The site on this DsrE/DsrF-like family protein from Succinivibrionaceae mixes greasy side chains with charges of both signs. A binder has to cover the former without leaving the latter buried and unpaired. The binder here is a 120-residue nanobody, numbered sequentially along its chain rather than by an antibody scheme. All structures and binding effects are computed, and none is measured.

Target: MILIVISSSPVIDNLYEQGIETALNLADAEIDVSVLIEGEFLNCVEANPQCTGAKKLGQCKLYEVSVYSQSKVDLPFVKAIDTANLQQQASKIVVF

Starting nanobody: QVQLVESGGGLVQAGGSLRLSCAASGSTSGIFKMGWYRQAPGKQREVVATSLIIGRIKYADSVKGRFTISRDNDKNTVDLQMNNLKPEDTADYYCRAESEITGYRFADYWGQGTQVTVSS

Computed backbone of the complex, before any changes:
């Protein structure tokens, strides 16, 4: 499984969009991919679940890409998990 | 609100064919996934076939090569062509639609089901 980590602030630049688009393209090619949100991206989603970054993240649901975080957020499609296990299962980790 | 109307179930002899159809009505613009599920007596409901609006199709292993799902995104319909039917295919068949309500909220809708009985 390829793990795409989204950690950059969605209000400063558009790296999060590039990371999410990469995950969607991998899923469209039928590659096993998951998304982990953390860092400044997670902070923004926690502060406002309806922010622009959260809307882009919602596209993962349309492509059946699993989305994880270390903490619970007010987005039903995001699963809180022990991220150490997730990172150990990844064959590749790419950070945005 | 989305309403799902199923049709095409019935009694058929083993080796025969049936075509199930499901039409979605109501607030259908957000539907991104439609599919067929089934539940045999005494068993848990299982996936049969699904179709994403992006074009990806999946089948349960037990029906690959015998069943074909087709979807018309403009009409919000999904059909299941079932060929070479076996007694093990006997079940209630349910249509399911998943819809994007907002970029943050999603909903599931189920039909009431249509019975398929395959006699030996």
């Amino acid at each position: 499984m390829i793990l795409i980590v989204i950690s950059s602030s969605p209000v400063i630049d558009n790296l999060y969009e590039q990371g999410i688009e990469t995950a969607l393209n991998l899923a469209d090619a039928e590659i096993d991919v998951s998304v982990l949100i953390e860092g400044e991206f997670l902070n923004c989603v926690e502060a406002n679940p309806q922010c622009t970054g959260a809307k882009k993240l919602g596209q993962c649901k349309l492509y059946e890409v699993s989305v994880y975080s270390q903490s619970k957020v007010d987005l039903p499609f995001v699963k809180a998990i022990d991220t150490a296990n997730l990172q150990q299962q990844a064959s590749k980790i790419v950070v945005f | 609100q989305v309403q799902l109307v199923e049709s095409g179930g019935g009694l058929v002899q083993a080796g025969g064919s049936l075509r199930l159809s499901c039409a979605a009505s109501g607030s259908t613009s957000g539907i991104f996934k439609m599919g067929w599920y089934r539940q045999a007596p005494g068993k848990q409901r299982e996936v049969v076939a699904t179709s994403l609006i992006i074009g990806r199709i999946k089948y349960a292993d037990s029906v690959k090569g015998r069943f074909t799902i087709s979807r018309d995104n403009d009409k919000n319909t999904v059909d299941l062509q079932m060929n070479n039917l076996k007694p093990e295919d006997t079940a209630d068949y349910y249509c399911r639609a998943e819809s994007e309500i907002t970029g943050y909220r999603f909903a599931d809708y189920w039909g009431q089901g249509t019975q398929v009985t395959v006699s030996s």

At the outset, the binder's Phe32 in CDR1 and Glu100 and Phe106 in CDR3 rest on the target's Leu62. The binder's Lys33, Arg56 and Lys58 form salt bridges with target Glu64, while its Glu98 pairs with target Lys61 and its Arg105 with target Asp74. Each step edits the working design, the best nanobody so far.

With arginine in place of Glu100 and leucine in place of Gly103, both in CDR3, predicted binding is poorer. Glu100 lies against target Leu62, and Gly103 only grazes target Ala54, Lys55 and Gly58. The variant has no reliable pose, so its contacts are unknown. Added positive charge near the target's lysines may be unwelcome.

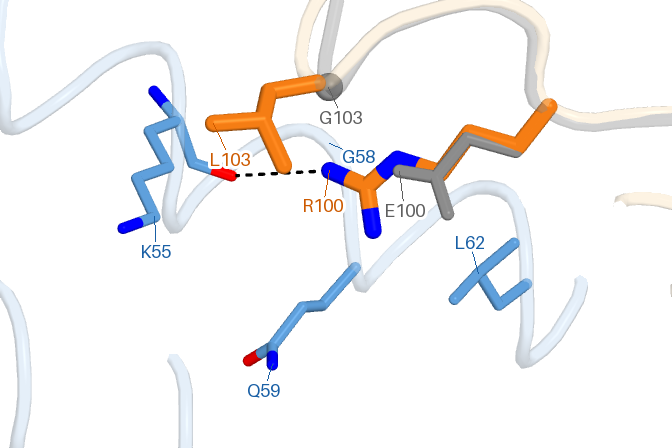
Arginine in place of Glu100 and leucine in place of Gly103 near target Lys55, Gly58 and Leu62, with old side chains gray, new ones orange and target residues blue. These views use one predicted model apiece and draw its polar contacts as dashes; the text goes by what most predictions agree on, which may be fewer bonds.

The variant with aspartate in place of both Gly103 and Arg105 is expected to bind less tightly than the working design. It cannot be placed with confidence. Losing Arg105 removes the salt bridge to target Asp74 and could leave two acids facing each other.

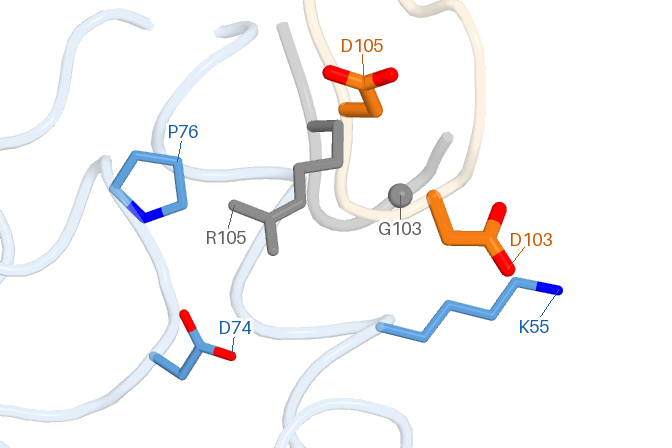
Aspartate in place of Gly103 and Arg105, with target Lys55, Asp74 and Pro76.

Carrying lysine in place of Glu100 and tryptophan in place of Phe106, the nanobody is probably a weaker binder in the model. Phe106 sits among target Gly58, Lys61, Leu62 and Phe77, where a larger ring might not fit. Position 100 again turns positive, and without a dependable pose neither explanation can be checked.

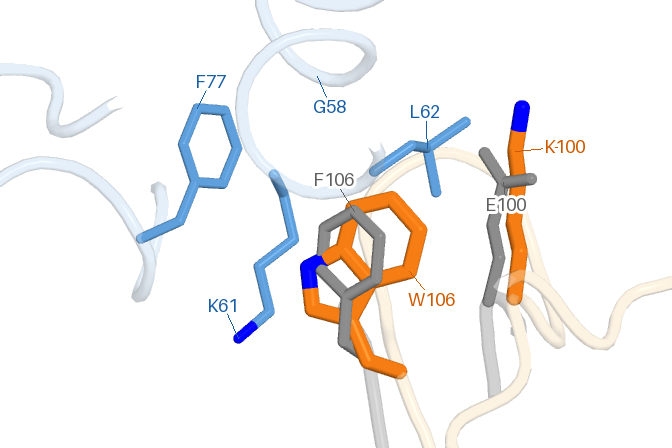
Tryptophan in place of Phe106 and lysine in place of Glu100, with target Gly58, Lys61, Leu62 and Phe77.

Serine in place of Glu98 and glutamate in place of Tyr104 compare with the working design as weaker in prediction. Glu98 pairs with target Lys61, though it also sits near the like-charged Glu64. Tyr104 hydrogen-bonds to the target's Gln50 backbone and covers Gln50, Ala54, Lys55 and Leu75. No firm pose emerges, but a charge plausibly suits that partly nonpolar patch poorly.

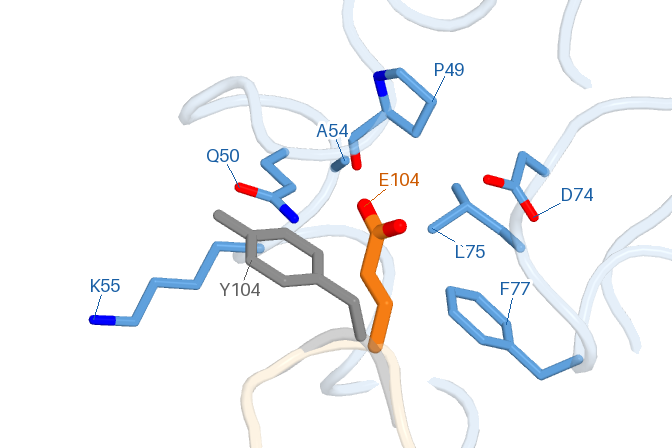
Glutamate in place of Tyr104, overlaid on the earlier pose near target Gln50, Ala54, Lys55 and Leu75.

If leucine goes in place of Arg56 in CDR2 and histidine in place of Phe106, computed binding is likely to be poorer. Leucine cannot reproduce the arginine's salt bridge or its hydrogen bonds to the backbone of target Ala27 and Tyr63. Histidine offers a more polar ring than phenylalanine. The variant's position on the target is unresolved.

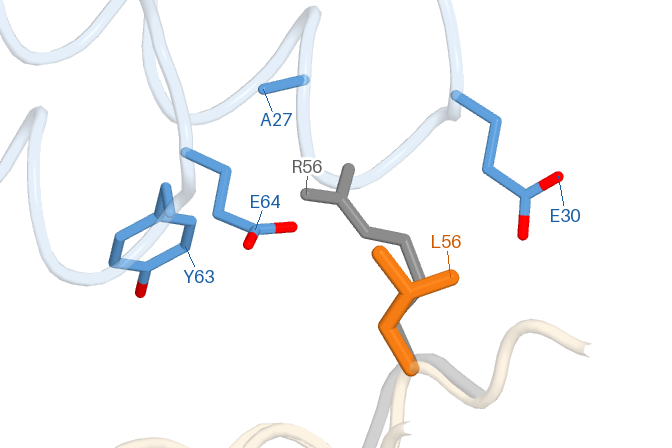
Leucine in place of Arg56, overlaid on the earlier pose near target Ala27, Glu30, Tyr63 and Glu64.

With phenylalanine in place of Ile54 and glutamate in place of Gly103, the nanobody may well bind less tightly, by prediction. Ile54 in CDR2 leans on target Tyr63. A ring there and an acid near target Lys55 both look reasonable, but the model finds no convincing pose and the old contacts do not explain why.

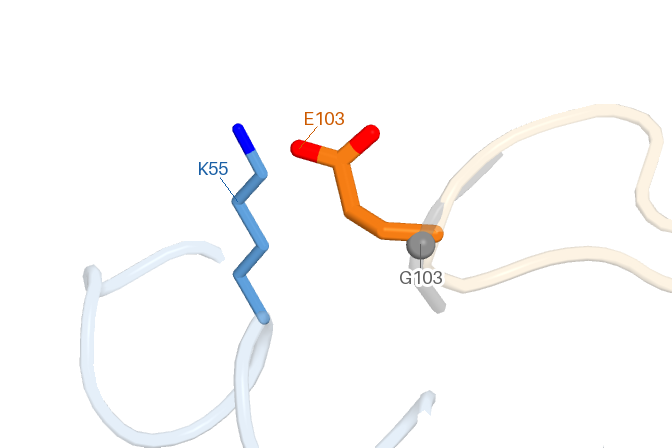
Glutamate in place of Gly103, beside target Lys55.

Carrying leucine in place of Lys33 and arginine in place of Glu100, the nanobody is a weaker predicted binder. Leucine gives up a salt bridge to target Glu64, and the pose is again uncertain. Every variant with a positive residue at 100 has lost, though always alongside another edit. The starting sequence remains the working design.

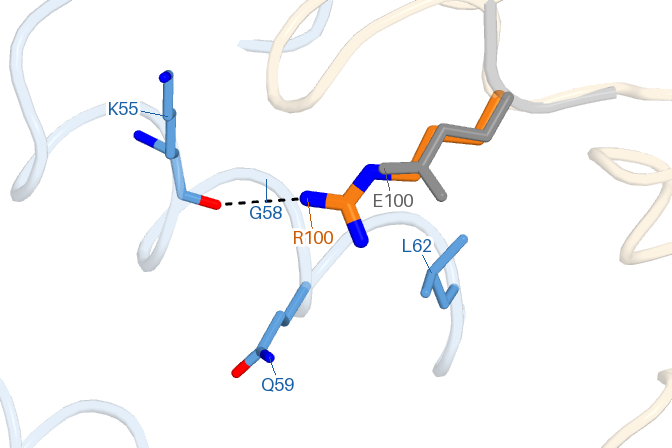
Arginine in place of Glu100, with target Lys55, Gly58, Gln59 and Leu62.

Asparagine in place of Lys33 and valine in place of Tyr104 come out far stronger in prediction, and both are carried forward. Asn33 trades the Glu64 salt bridge for a hydrogen bond to the target's Leu62 backbone. Val104 lets go of target Gln50 but still covers Ala54, Lys55 and Leu75, suggesting that a compact nonpolar group is enough. The binder's Ile53 now reaches target Leu62, while Arg56 gains contact with target Glu30 and loses its bond to Tyr63. The edits' separate shares are unknown.

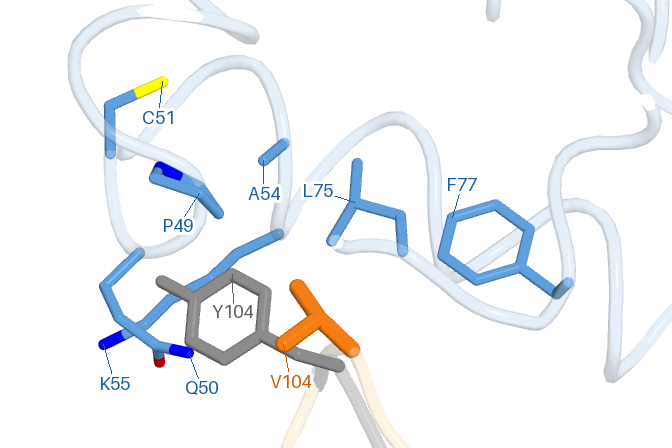
Valine in place of Tyr104, with target Gln50, Ala54, Lys55 and Leu75.

If tyrosine goes in place of Phe32 and threonine in place of Arg105, modelled binding is poorer. Tyr32 keeps the ring contacts with target Lys61 and Leu62, but Thr105 holds neither target Asp74 nor Pro76, both of which the arginine reaches. The Asn33 hydrogen bond and the Glu98 salt bridge also disappear. These lost polar links probably account for the decline.

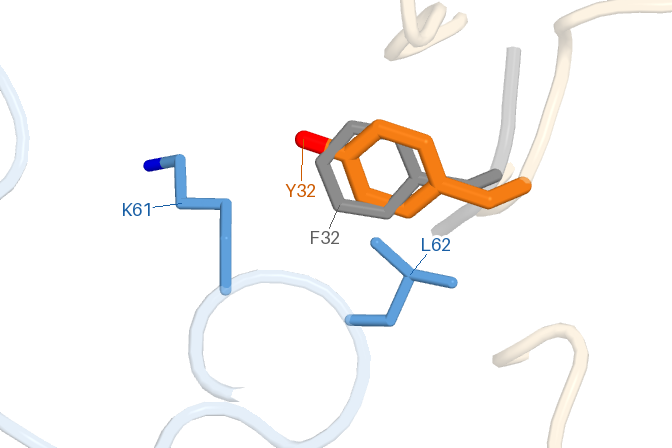
Tyrosine in place of Phe32, with target Lys61 and Leu62.

The variant with lysine in place of Thr50 in CDR2 and tyrosine in place of Phe106 is expected to bind far less tightly. Lys50 forms a salt bridge with target Glu64, which threonine hardly reaches. Tyr106 stays against target Lys61 and Phe77 and hydrogen-bonds to the Gly58 backbone, while Asn33 loses its hydrogen bond. The new bonds fail to predict the outcome, perhaps because burying the hydroxyl is costly.

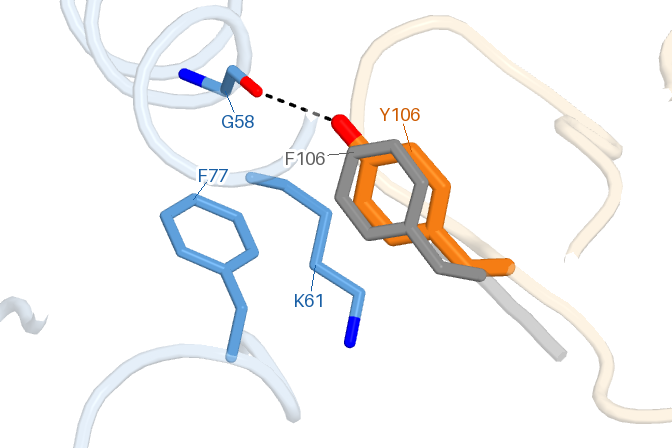
Tyrosine in place of Phe106, with target Gly58, Lys61 and Phe77.

Carrying glutamine in place of both Ile54 and Gly103, the nanobody is probably a stronger binder in the model, and it becomes the working design. Gln54 keeps the contact with target Tyr63, and Gln103 settles against target Lys55, possibly filling space that glycine leaves empty. Phe106 regains contact with target Leu62, although Asn33 and Ile53 lose their hold on it.

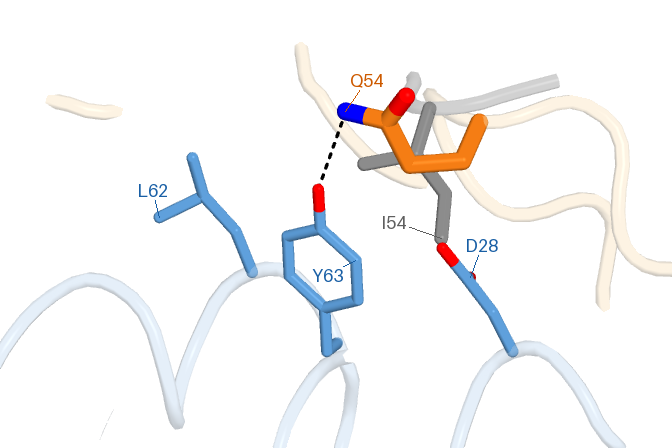
Glutamine in place of Ile54, with target Asp28, Leu62 and Tyr63.

Aspartate in place of Asn33 and tyrosine in place of Ile53 rate as far weaker in prediction. Both old residues only brush the target around Leu62, and the variant has no trustworthy pose. An acid at 33 may be repelled by target Glu64, and a ring at 53 may crowd the interface.

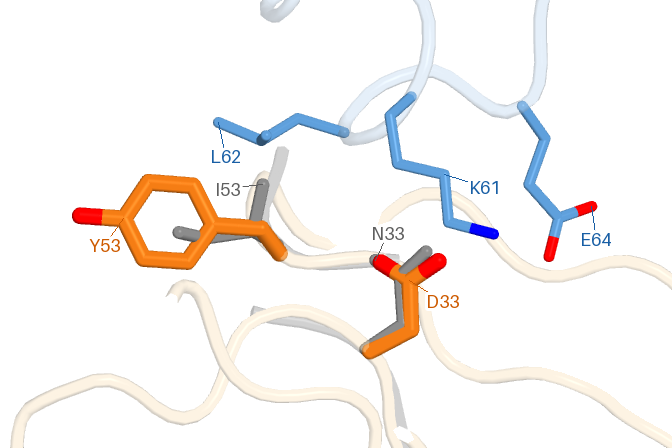
Aspartate in place of Asn33 and tyrosine in place of Ile53, overlaid on the earlier pose near target Lys61, Leu62 and Glu64.

If leucine goes in place of Ile101 and tyrosine in place of Val104, predicted binding is far poorer. Ile101 in CDR3 has no lasting target contact, while Val104 covers target Ala54, Lys55 and Leu75. The pose becomes uncertain. This fits a preference for valine at 104, although the edit at 101 could also reshape the loop.

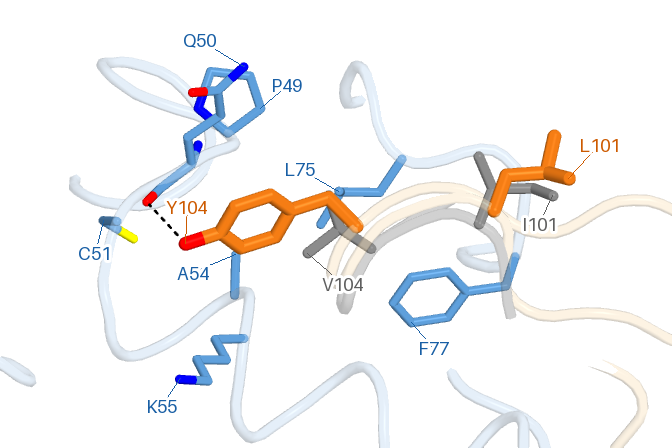
Tyrosine in place of Val104 and leucine in place of Ile101, with target Gln50, Ala54, Lys55 and Leu75.

With tyrosine in place of Asn33 and glutamate in place of Arg56, the nanobody is expected to bind far less tightly. No reliable pose remains. Glutamate cannot donate the arginine's hydrogen bond to the target's Ala27 backbone, and it brings negative charge toward target Asp28 and Glu30. Tyrosine may also be too bulky at 33.

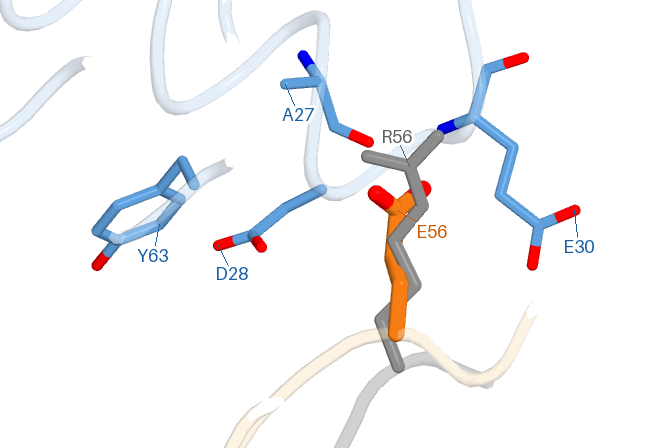
Glutamate in place of Arg56, overlaid on the earlier pose near target Ala27, Asp28, Glu30 and Tyr63.

Carrying leucine in place of Asn33 and lysine in place of Thr50, the nanobody is a stronger predicted binder, and both edits are kept. The old residues scarcely meet target Glu64, whereas both new ones press against it and Lys50 pairs with its charge. In CDR2, Leu52 gains contact with target Tyr63, Gln54 bonds to the target's Leu62 backbone, and Arg56 rests on target Ala27. Each edit lost earlier in other company, so those losses may reflect their partners or the surrounding sequence.

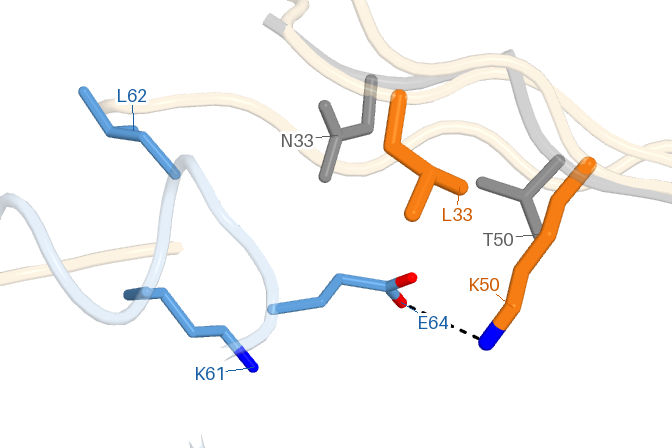
Leucine in place of Asn33 and lysine in place of Thr50, with target Lys61, Leu62 and Glu64.

Methionine in place of Gln103 and glutamate in place of Phe106 come out far weaker in prediction. Gln103 lies along target Lys55, and Phe106 covers target Gly58, Lys61, Leu62 and Phe77. The variant cannot be positioned reliably. Exchanging that ring for a charge is the likelier cause, though it is not isolated.

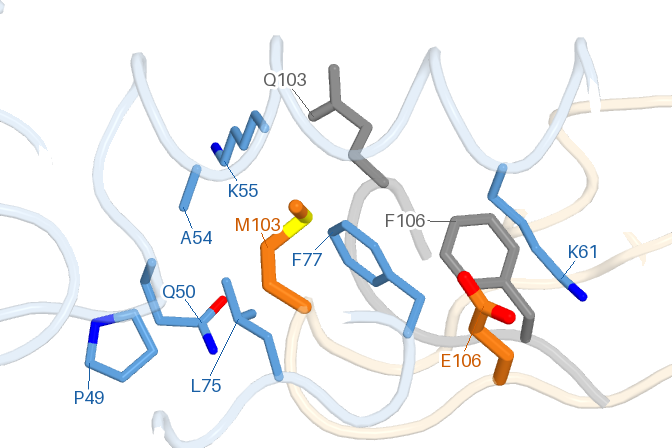
Glutamate in place of Phe106 and methionine in place of Gln103, with target Lys55, Lys61, Leu75 and Phe77.

The best design overall carries Leu33, Lys50, Gln54, Gln103 and Val104. Its modelled interface is confident, and it is predicted to bind far better than the start.

Final nanobody: QVQLVESGGGLVQAGGSLRLSCAASGSTSGIFLMGWYRQAPGKQREVVAKSLIQGRIKYADSVKGRFTISRDNDKNTVDLQMNNLKPEDTADYYCRAESEITQVRFADYWGQGTQVTVSS

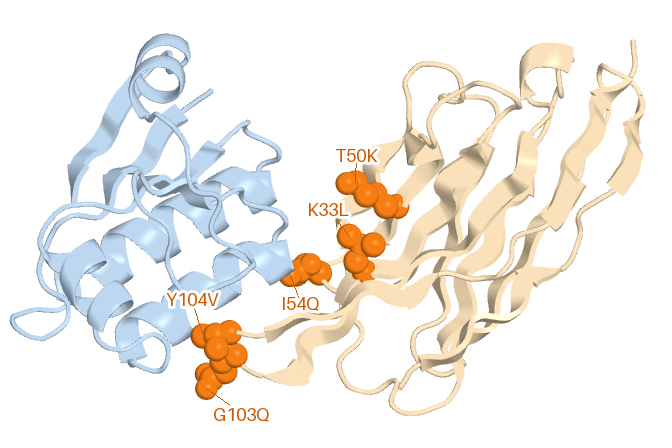
The whole final complex, with the target pale blue, the binder pale orange and side chains that differ from the start as orange spheres.

The predictions favor nonpolar cover at the center of this site: binder Phe32 and Phe106 on target Lys61 and Leu62, compact Val104 on target Ala54 and Leu75, and Leu33 and Leu52 around target Glu64. They favor matched charges nearby, with binder Lys50 facing Glu64, Glu98 facing Lys61 and Arg105 facing Asp74. Binder Arg56 and Gln54 supply hydrogen bonds to the target backbone, and neutral Gln103 lies along target Lys55. Since every edit came in a pair, the warnings are inferences. The predictions disfavor a larger, more polar or charged residue at binder position 106, tyrosine or an acid at 104, positive charge at 100, acids at 33 and 103, and the loss of either arginine at 56 or 105.